Interviewer: The target is a glutaredoxin from Pseudomonadota: MIKLFFKALRLILMPFMLLWAKLAMPRGIVRPPRIQDKIDAECRQLALYHFKTCPFCIKVRHEMARLSLPITLLDAQHDPKHRADLLEGGGKIQTPCLQITDQAGGVQWLYESKVIISYLQALSSPPTPEINT

The starting design is an 87-residue minibinder: SKAIEDAIRYLREEEGFPDSELEKAREEVRRAREEYGASEEELIIVIIFFYLRHHLAFMREMYHEVVRRIGREFGLHPGLVHFLEHN

Here is the predicted structure of the unmutated complex.
Amino acid sequence: MIKLFFKALRLILMPFMLLWAKLAMPRGIVRPPRIQDKIDAECRQLALYHFKTCPFCIKVRHEMARLSLPITLLDAQHDPKHRADLLEGGGKIQTPCLQITDQAGGVQWLYESKVIISYLQALSSPPTPEINT
Amino acid sequence: SKAIEDAIRYLREEEGFPDSELEKAREEVRRAREEYGASEEELIIVIIFFYLRHHLAFMREMYHEVVRRIGREFGLHPGLVHFLEHN
Repeated sequence: MIKLFFKALRLILMPFMLLWAKLAMPRGIVRPPRIQDKIDAECRQLALYHFKTCPFCIKVRHEMARLSLPITLLDAQHDPKHRADLLEGGGKIQTPCLQITDQAGGVQWLYESKVIISYLQALSSPPTPEINT
Repeated sequence: SKAIEDAIRYLREEEGFPDSELEKAREEVRRAREEYGASEEELIIVIIFFYLRHHLAFMREMYHEVVRRIGREFGLHPGLVHFLEHN
């Protein structure tokens, strides 16, 4: 019964949240094409498991848009294959989750929107050690 | 209680709430039970209001982003943008 109640609340809230999120979508930064091509190549190794209506996922997608990062989006809300892959690989059904595949074929799974956003910001910046506390 | 845990599991698995936010919800439930003697039905209401407050806060955050974007695109005075965000 509680699940049906929250699903009904989501149905009522969803159109307003998606509308406001769309209106607040940031314009992406523009890079020289040579630099953007390098970023695009690194983004091909990335995939974001997300729920379209989840506020935390929307925040990550907004940051991806702001940083002009063309990262693949995988629906983990309604696609049973993606939900199964997220559970098997990442260990839990929780979004957002960033899948990172390195050149050696190793796969890393990053949970938590704040952690994911920090990773994306570092990816789009000159390489420097993290010294911030 | 199973109903409380079912509600929290729903927030994690179907709404994507991070563990840090779920801990806040658990703390609100604990306080309601221990400090105010809330019944099991009242604890479910606490979780519902937690869910609603979260989504309303998100929408307020988006409103601020829209106002700031419009201010940049139309060259609005920074003081006017500040007024719109607070009213």

Where do they meet?

Designer: All structures and binding outcomes here are computed, not measured. The binder's third helix lies along a hydrophobic stretch of the target from F5 to A24, and also reaches its P55, F56 and K59. The first helix meets the target's K3, F6 and R10, while the following loop and second helix reach its F56, K92 and Q94. Each trial mutates the template, meaning the best design so far.

Interviewer: Binder Y10 rests against the target's K3, F6 and K7, and binder I48 against its F5 and F6. True or false: Y10M+I48W changes binding very little.

Designer: False; predicted binding deteriorates. No reliable pose emerges, so contacts cannot show which mutation is responsible.

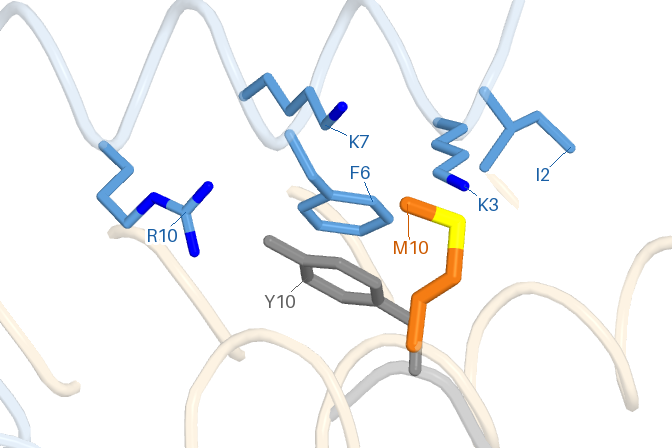
Y10M near target K3, F6 and K7, with the old side chain gray, the new one orange and target residues blue. Only one of the repeated predictions is pictured each time, with dashes for its possible hydrogen bonds; the discussion ignores those that don't recur across predictions.

Interviewer: Binder Y63 touches the target's W20. Quick check on Y10M+Y63F: gain, loss, or wash?

Designer: A predicted wash, so the template stays. M10 keeps only target K3, and F63 still meets target W20. That suggests the bulky I48W caused the previous loss.

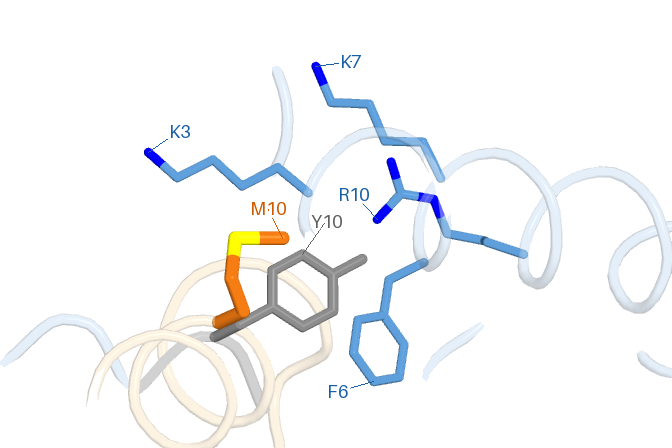
Y10M beside target K3, F6, K7 and R10.

Interviewer: How would I48G, removing the side chain against the target's F5 and F6, change engagement?

Designer: It weakens predicted engagement, leaving the pose uncertain. Glycine probably sacrifices both hydrophobic contact and helix stability.

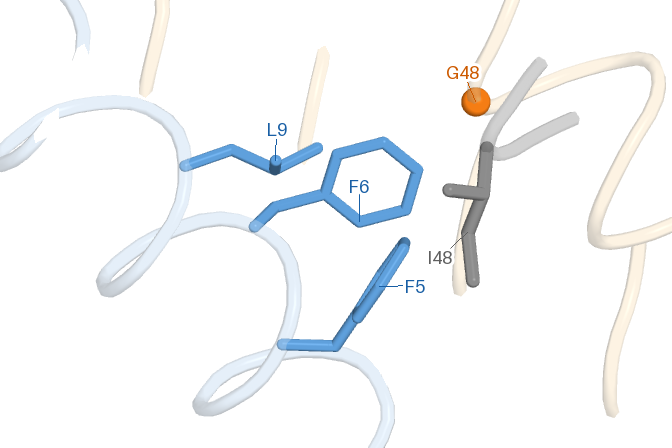
I48G beside target F5, F6 and L9.

Interviewer: Binder H55 touches the target's L13 and M17, and binder F58 its M17, P55, I58 and K59. With H55S+F58H, would binding suffer?

Designer: Yes, it is predicted to suffer, and no dependable pose forms. Smaller, more polar side chains may fill this largely hydrophobic patch poorly.

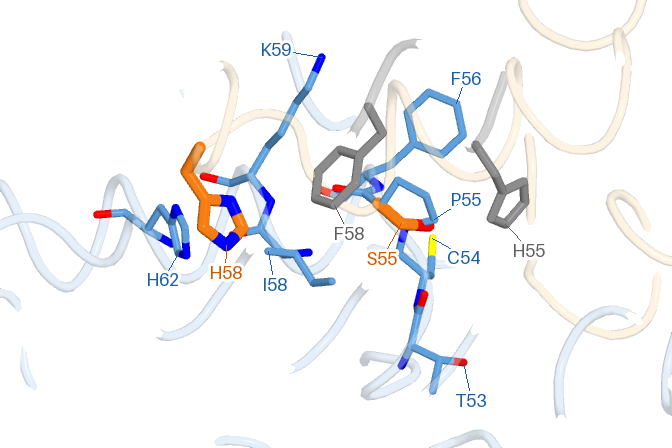
H55S+F58H laid onto the template's pose, near target P55, I58 and K59.

Interviewer: Binder R12 only grazes the target's I93 and Q94. Say we make R12H: gain, loss, or no real change?

Designer: A predicted loss. The variant cannot be placed reliably, and arginine's faint contacts don't explain why.

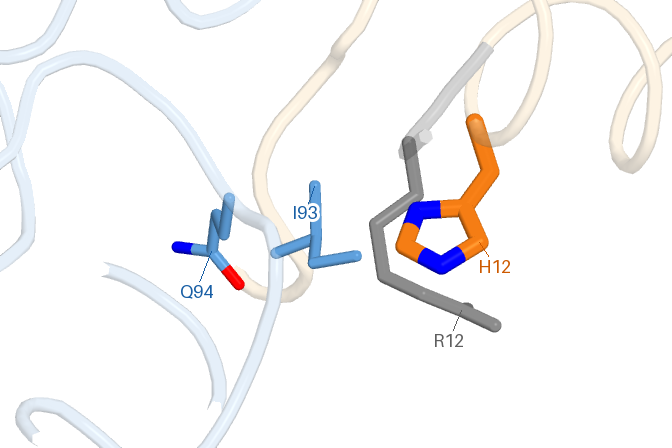
R12H beside target I93 and Q94.

Interviewer: Binder R69 hydrogen-bonds to the target backbone at L23 and M25, and binder F58 occupies that hydrophobic patch. Does F58Y+R69W compromise binding?

Designer: Yes, in the prediction, with no clear pose. Burying a hydroxyl or losing arginine's hydrogen bonds could each be costly.

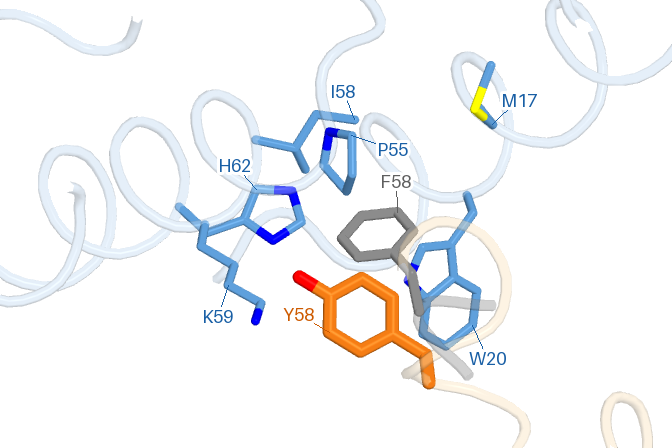
F58Y among target M17, P55, I58 and K59.

Interviewer: Binder E14 hydrogen-bonds through its backbone to target R10, and binder H54 touches the target's P55 and F56. True or false: E14N+H54V changes little.

Designer: False; predicted binding improves greatly, and this becomes the template. N14 skims the target's R10, F51, Q77 and R83, while V54 keeps target F56. Binder E13 gains a backbone hydrogen bond to target R83, and binder H55 reaches target P55. The binder may seat better, though neither mutation can be credited alone.

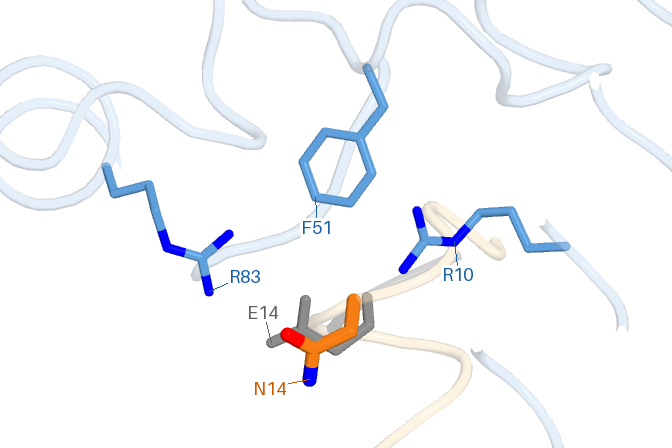
E14N near target R10, F51 and R83.

Interviewer: Binder E65 hardly reaches target A24. Quick check on E65R: gain, loss, or wash?

Designer: A predicted gain, carried into the template. R65 lies against the target's A24 and hydrogen-bonds to its H62. Arginine's length probably lets its stem pack while its tip bonds.

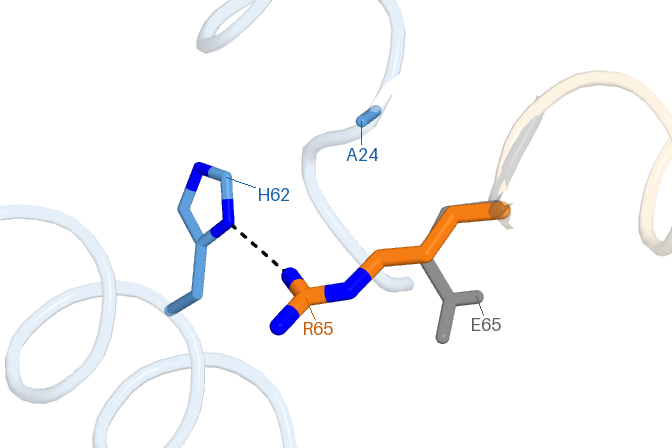
E65R beside target A24 and H62.

Interviewer: Binder H55 now touches the target's L13, M17 and P55, and binder R69 bonds to its backbone from L23 to M25. How would H55R+R69L change engagement?

Designer: Predicted engagement weakens sharply, without a trustworthy pose. Arginine may bring charge into a hydrophobic spot, and leucine's side chain cannot hydrogen-bond.

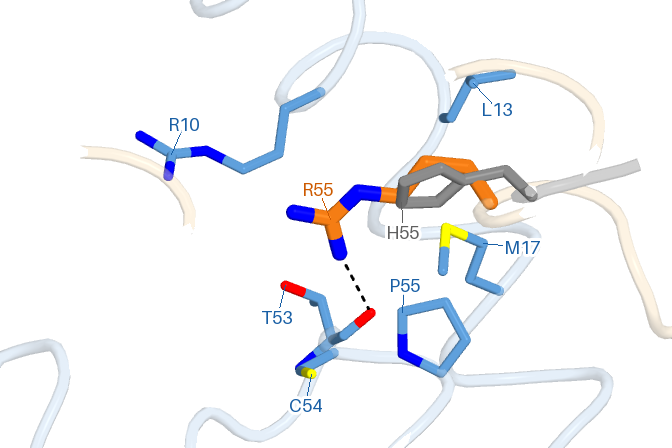
H55R near target L13, M17 and P55.

Interviewer: Binder D19 forms a salt bridge with the target's K92 and hydrogen bonds with its Q94 and E112. Binder V54 touches target F56. With D19P+V54F, would binding suffer?

Designer: Yes, predicted binding suffers. F54 reaches the target's P55 and F56, but P19 merely rests on its Q94, and binder F17 loses its contacts. The lost polar bonds probably outweigh any added packing.

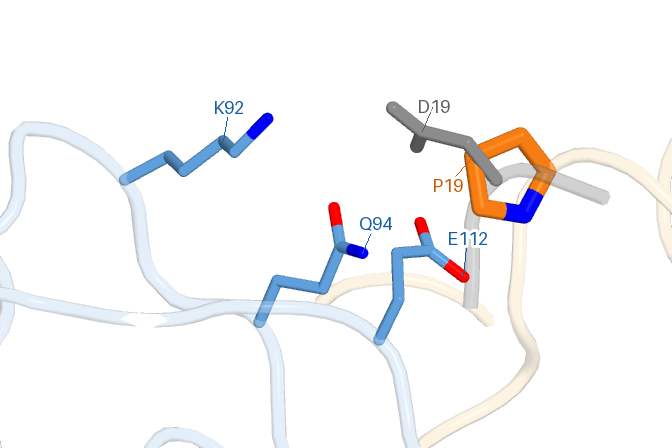
D19P beside target K92, Q94 and E112.

Interviewer: Binder E61 pairs with target K59, as binder D19 does with target K92. Say we make D19A+E61P: gain, loss, or no real change?

Designer: A large predicted loss. A19 has just a backbone hydrogen bond to target Q94, and P61 makes no lasting contact. Both salt bridges vanish, and proline probably distorts the third helix.

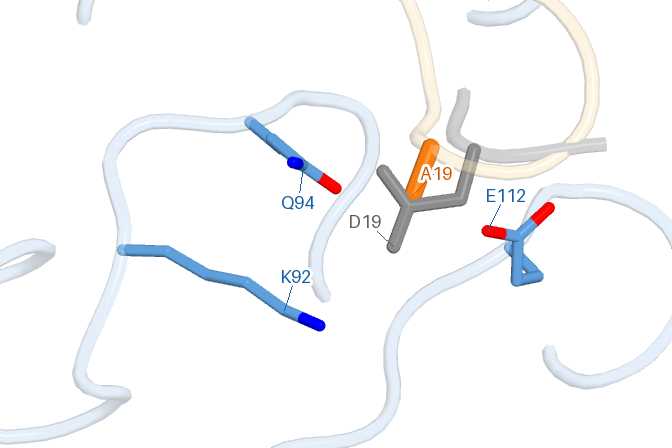
D19A beside target K92, Q94 and E112.

Interviewer: Binder A7 grazes target I2, and binder R12 now leans on target Q94. Does A7F+R12W compromise binding?

Designer: No, it is predicted to match the template, which stays. F7 meets the target's I2 and F6, and binder G16 bonds to target T95. However, W12 holds no stable contact, and binder Y10 leaves target F6. Gains and losses seem to cancel.

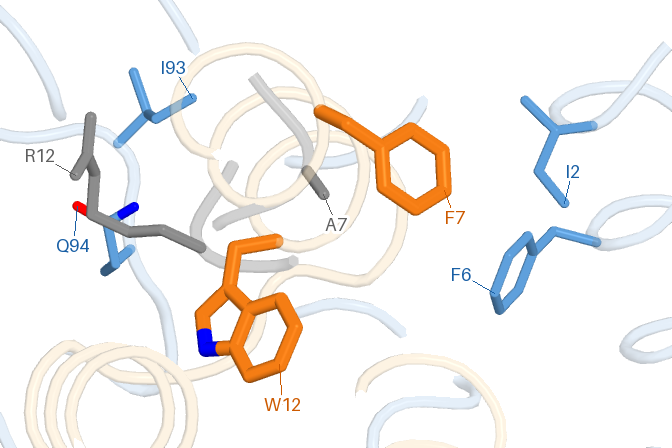
A7F+R12W with target I2, F6, I93 and Q94.

Interviewer: Binder E15 forms a salt bridge with target R10, and binder Y63 touches target W20. True or false: E15Q+Y63L changes little.

Designer: False; computed binding deteriorates. Q15 hydrogen-bonds to target R10, and L63 still touches target W20. The missing charge pair is a plausible cause, though it isn't isolated.

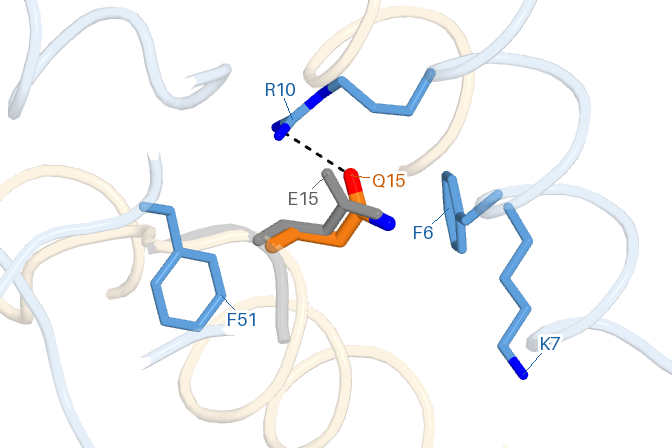
E15Q near target F6, K7 and R10.

Interviewer: Binder L11 sits against target F6. Quick check on L11V: gain, loss, or wash?

Designer: A predicted wash, and it isn't kept. Valine reaches the same ring, so a smaller hydrophobic residue apparently suffices.

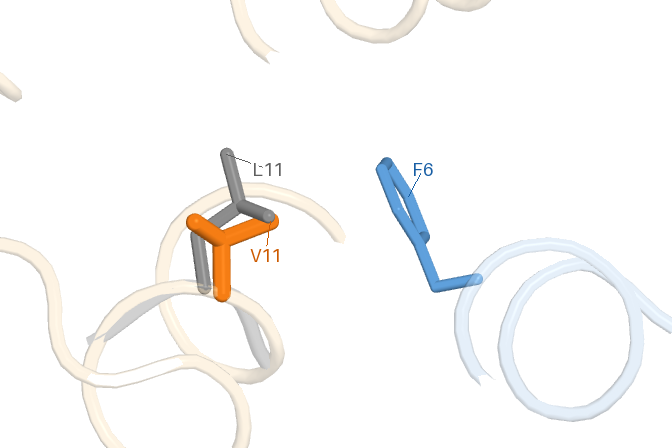
L11V beside target F6.

Interviewer: Binder M59 nestles among the target's F16, M17 and W20. How would M59Y change engagement?

Designer: It greatly weakens modelled engagement. Y59 keeps those neighbors and even adds hydrogen bonds, while binder F58 loses target K59 and binder E13 loses target I93. The contacts hardly explain so large a drop; perhaps a rigid ring fits worse than flexible methionine.

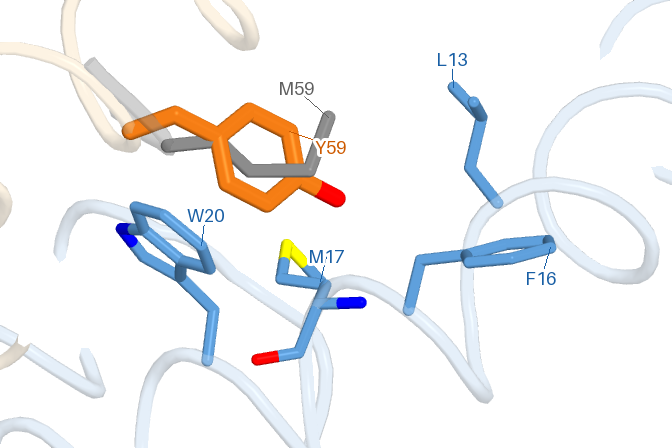
M59Y among target F16, M17 and W20.

Interviewer: Binder F17 touches target F56 and bonds through its backbone to target Q94, while binder I47 brushes target F6. With F17L+I47L, would binding suffer?

Designer: No, predicted binding improves, and both mutations join the template. L17 has no persistent contact, and L47 still only brushes target F6. Binder Y10 and R12 gain hydrogen bonds to the target backbone at K3 and I93. Binder D19 loses some hydrogen bonds but escapes the like charge of target E112. The benefit seems indirect, perhaps from the loop resettling.

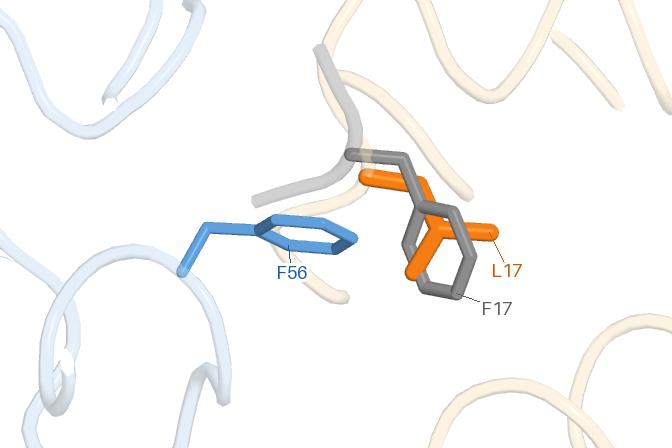
F17L beside target F56.

Interviewer: Binder L52 touches target L13, and binder Y63 target W20. Say we make L52V+Y63Q: gain, loss, or no real change?

Designer: No real change is predicted, so the template stays. V52 shifts to target L9, and Q63 scarcely reaches target W20. Both positions appear tolerant.

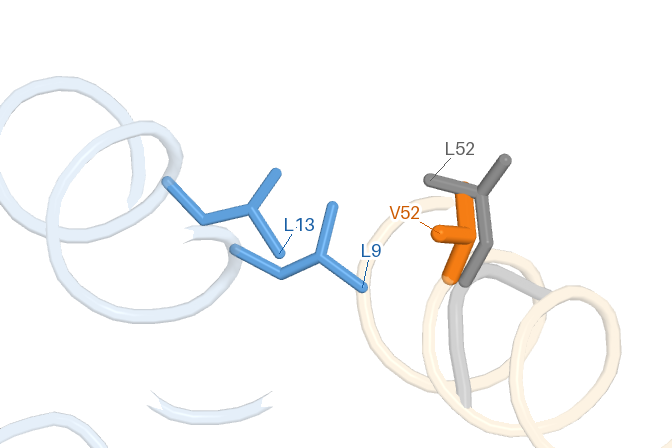
L52V beside target L9 and L13.

Interviewer: Binder G16 skims the target's F51, C54, F56 and T95, and binder R69 grips its backbone from L23 to M25. Does G16F+R69M compromise binding?

Designer: Yes, severely, in the prediction. F16 meets the target's R83, I93 and Q94 and bonds to its T95 backbone, but M69 loses hold, and binder Y10 and R12 lose their hydrogen bonds. A displaced loop, the missing arginine, or both could be responsible.

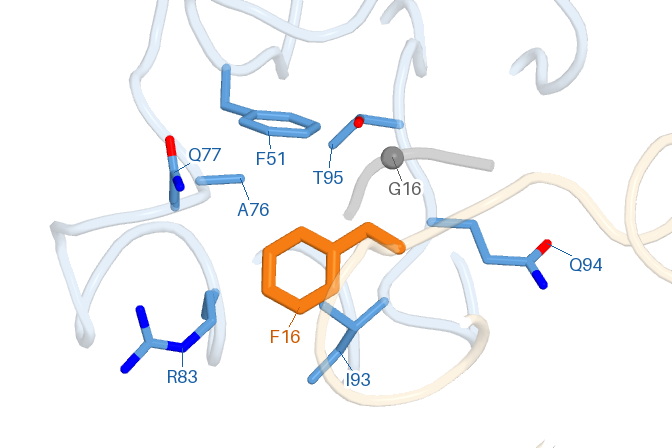
G16F near target R83, I93, Q94 and T95.

Interviewer: Which design ranks best overall?

Designer: The one carrying E14N+F17L+I47L+H54V+E65R. It has a confidently modelled interface and is predicted to bind far better than the start: SKAIEDAIRYLRENEGLPDSELEKAREEVRRAREEYGASEEELIIVLIFFYLRVHLAFMREMYHRVVRRIGREFGLHPGLVHFLEHN

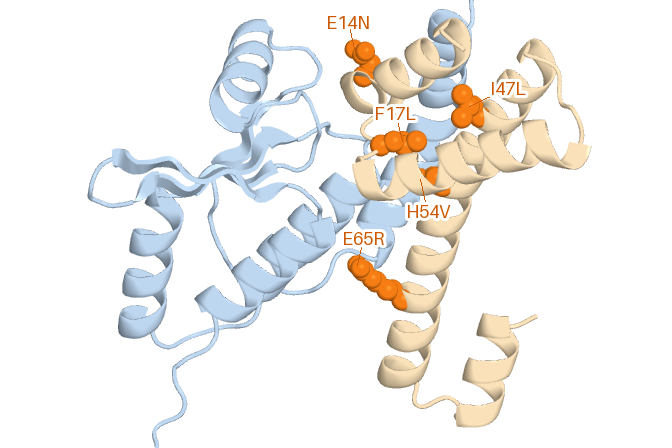
The final complex, with the target pale blue, the binder pale orange and side chains that differ from the start as orange spheres.

Interviewer: What does this target want from a binder?

Designer: The predictions favor a largely hydrophobic face on the binder's third helix: medium-sized I48 against the target's F5 and F6, aromatic F58 between its M17 and P55, and flexible M59 by its F16 and W20. Binder H55, M62 and V66 extend that face.

Around it, they favor acidic binder residues at 15, 19 and 61, facing the target's R10, K92 and K59, and arginines at 65 and 69 for its H62 and nearby backbone. Binder N14 with V54, and L17 with L47, are supported only as pairs. Binder positions 10, 11, 52 and 63 allow some variation.

The predictions disfavor glycine at binder position 48, tyrosine at 59 and histidine at 12. On the less direct evidence of paired mutations, they also argue against replacing the binder's H55 or R69, making its F58 more polar, breaking its salt bridges, or putting proline in its third helix.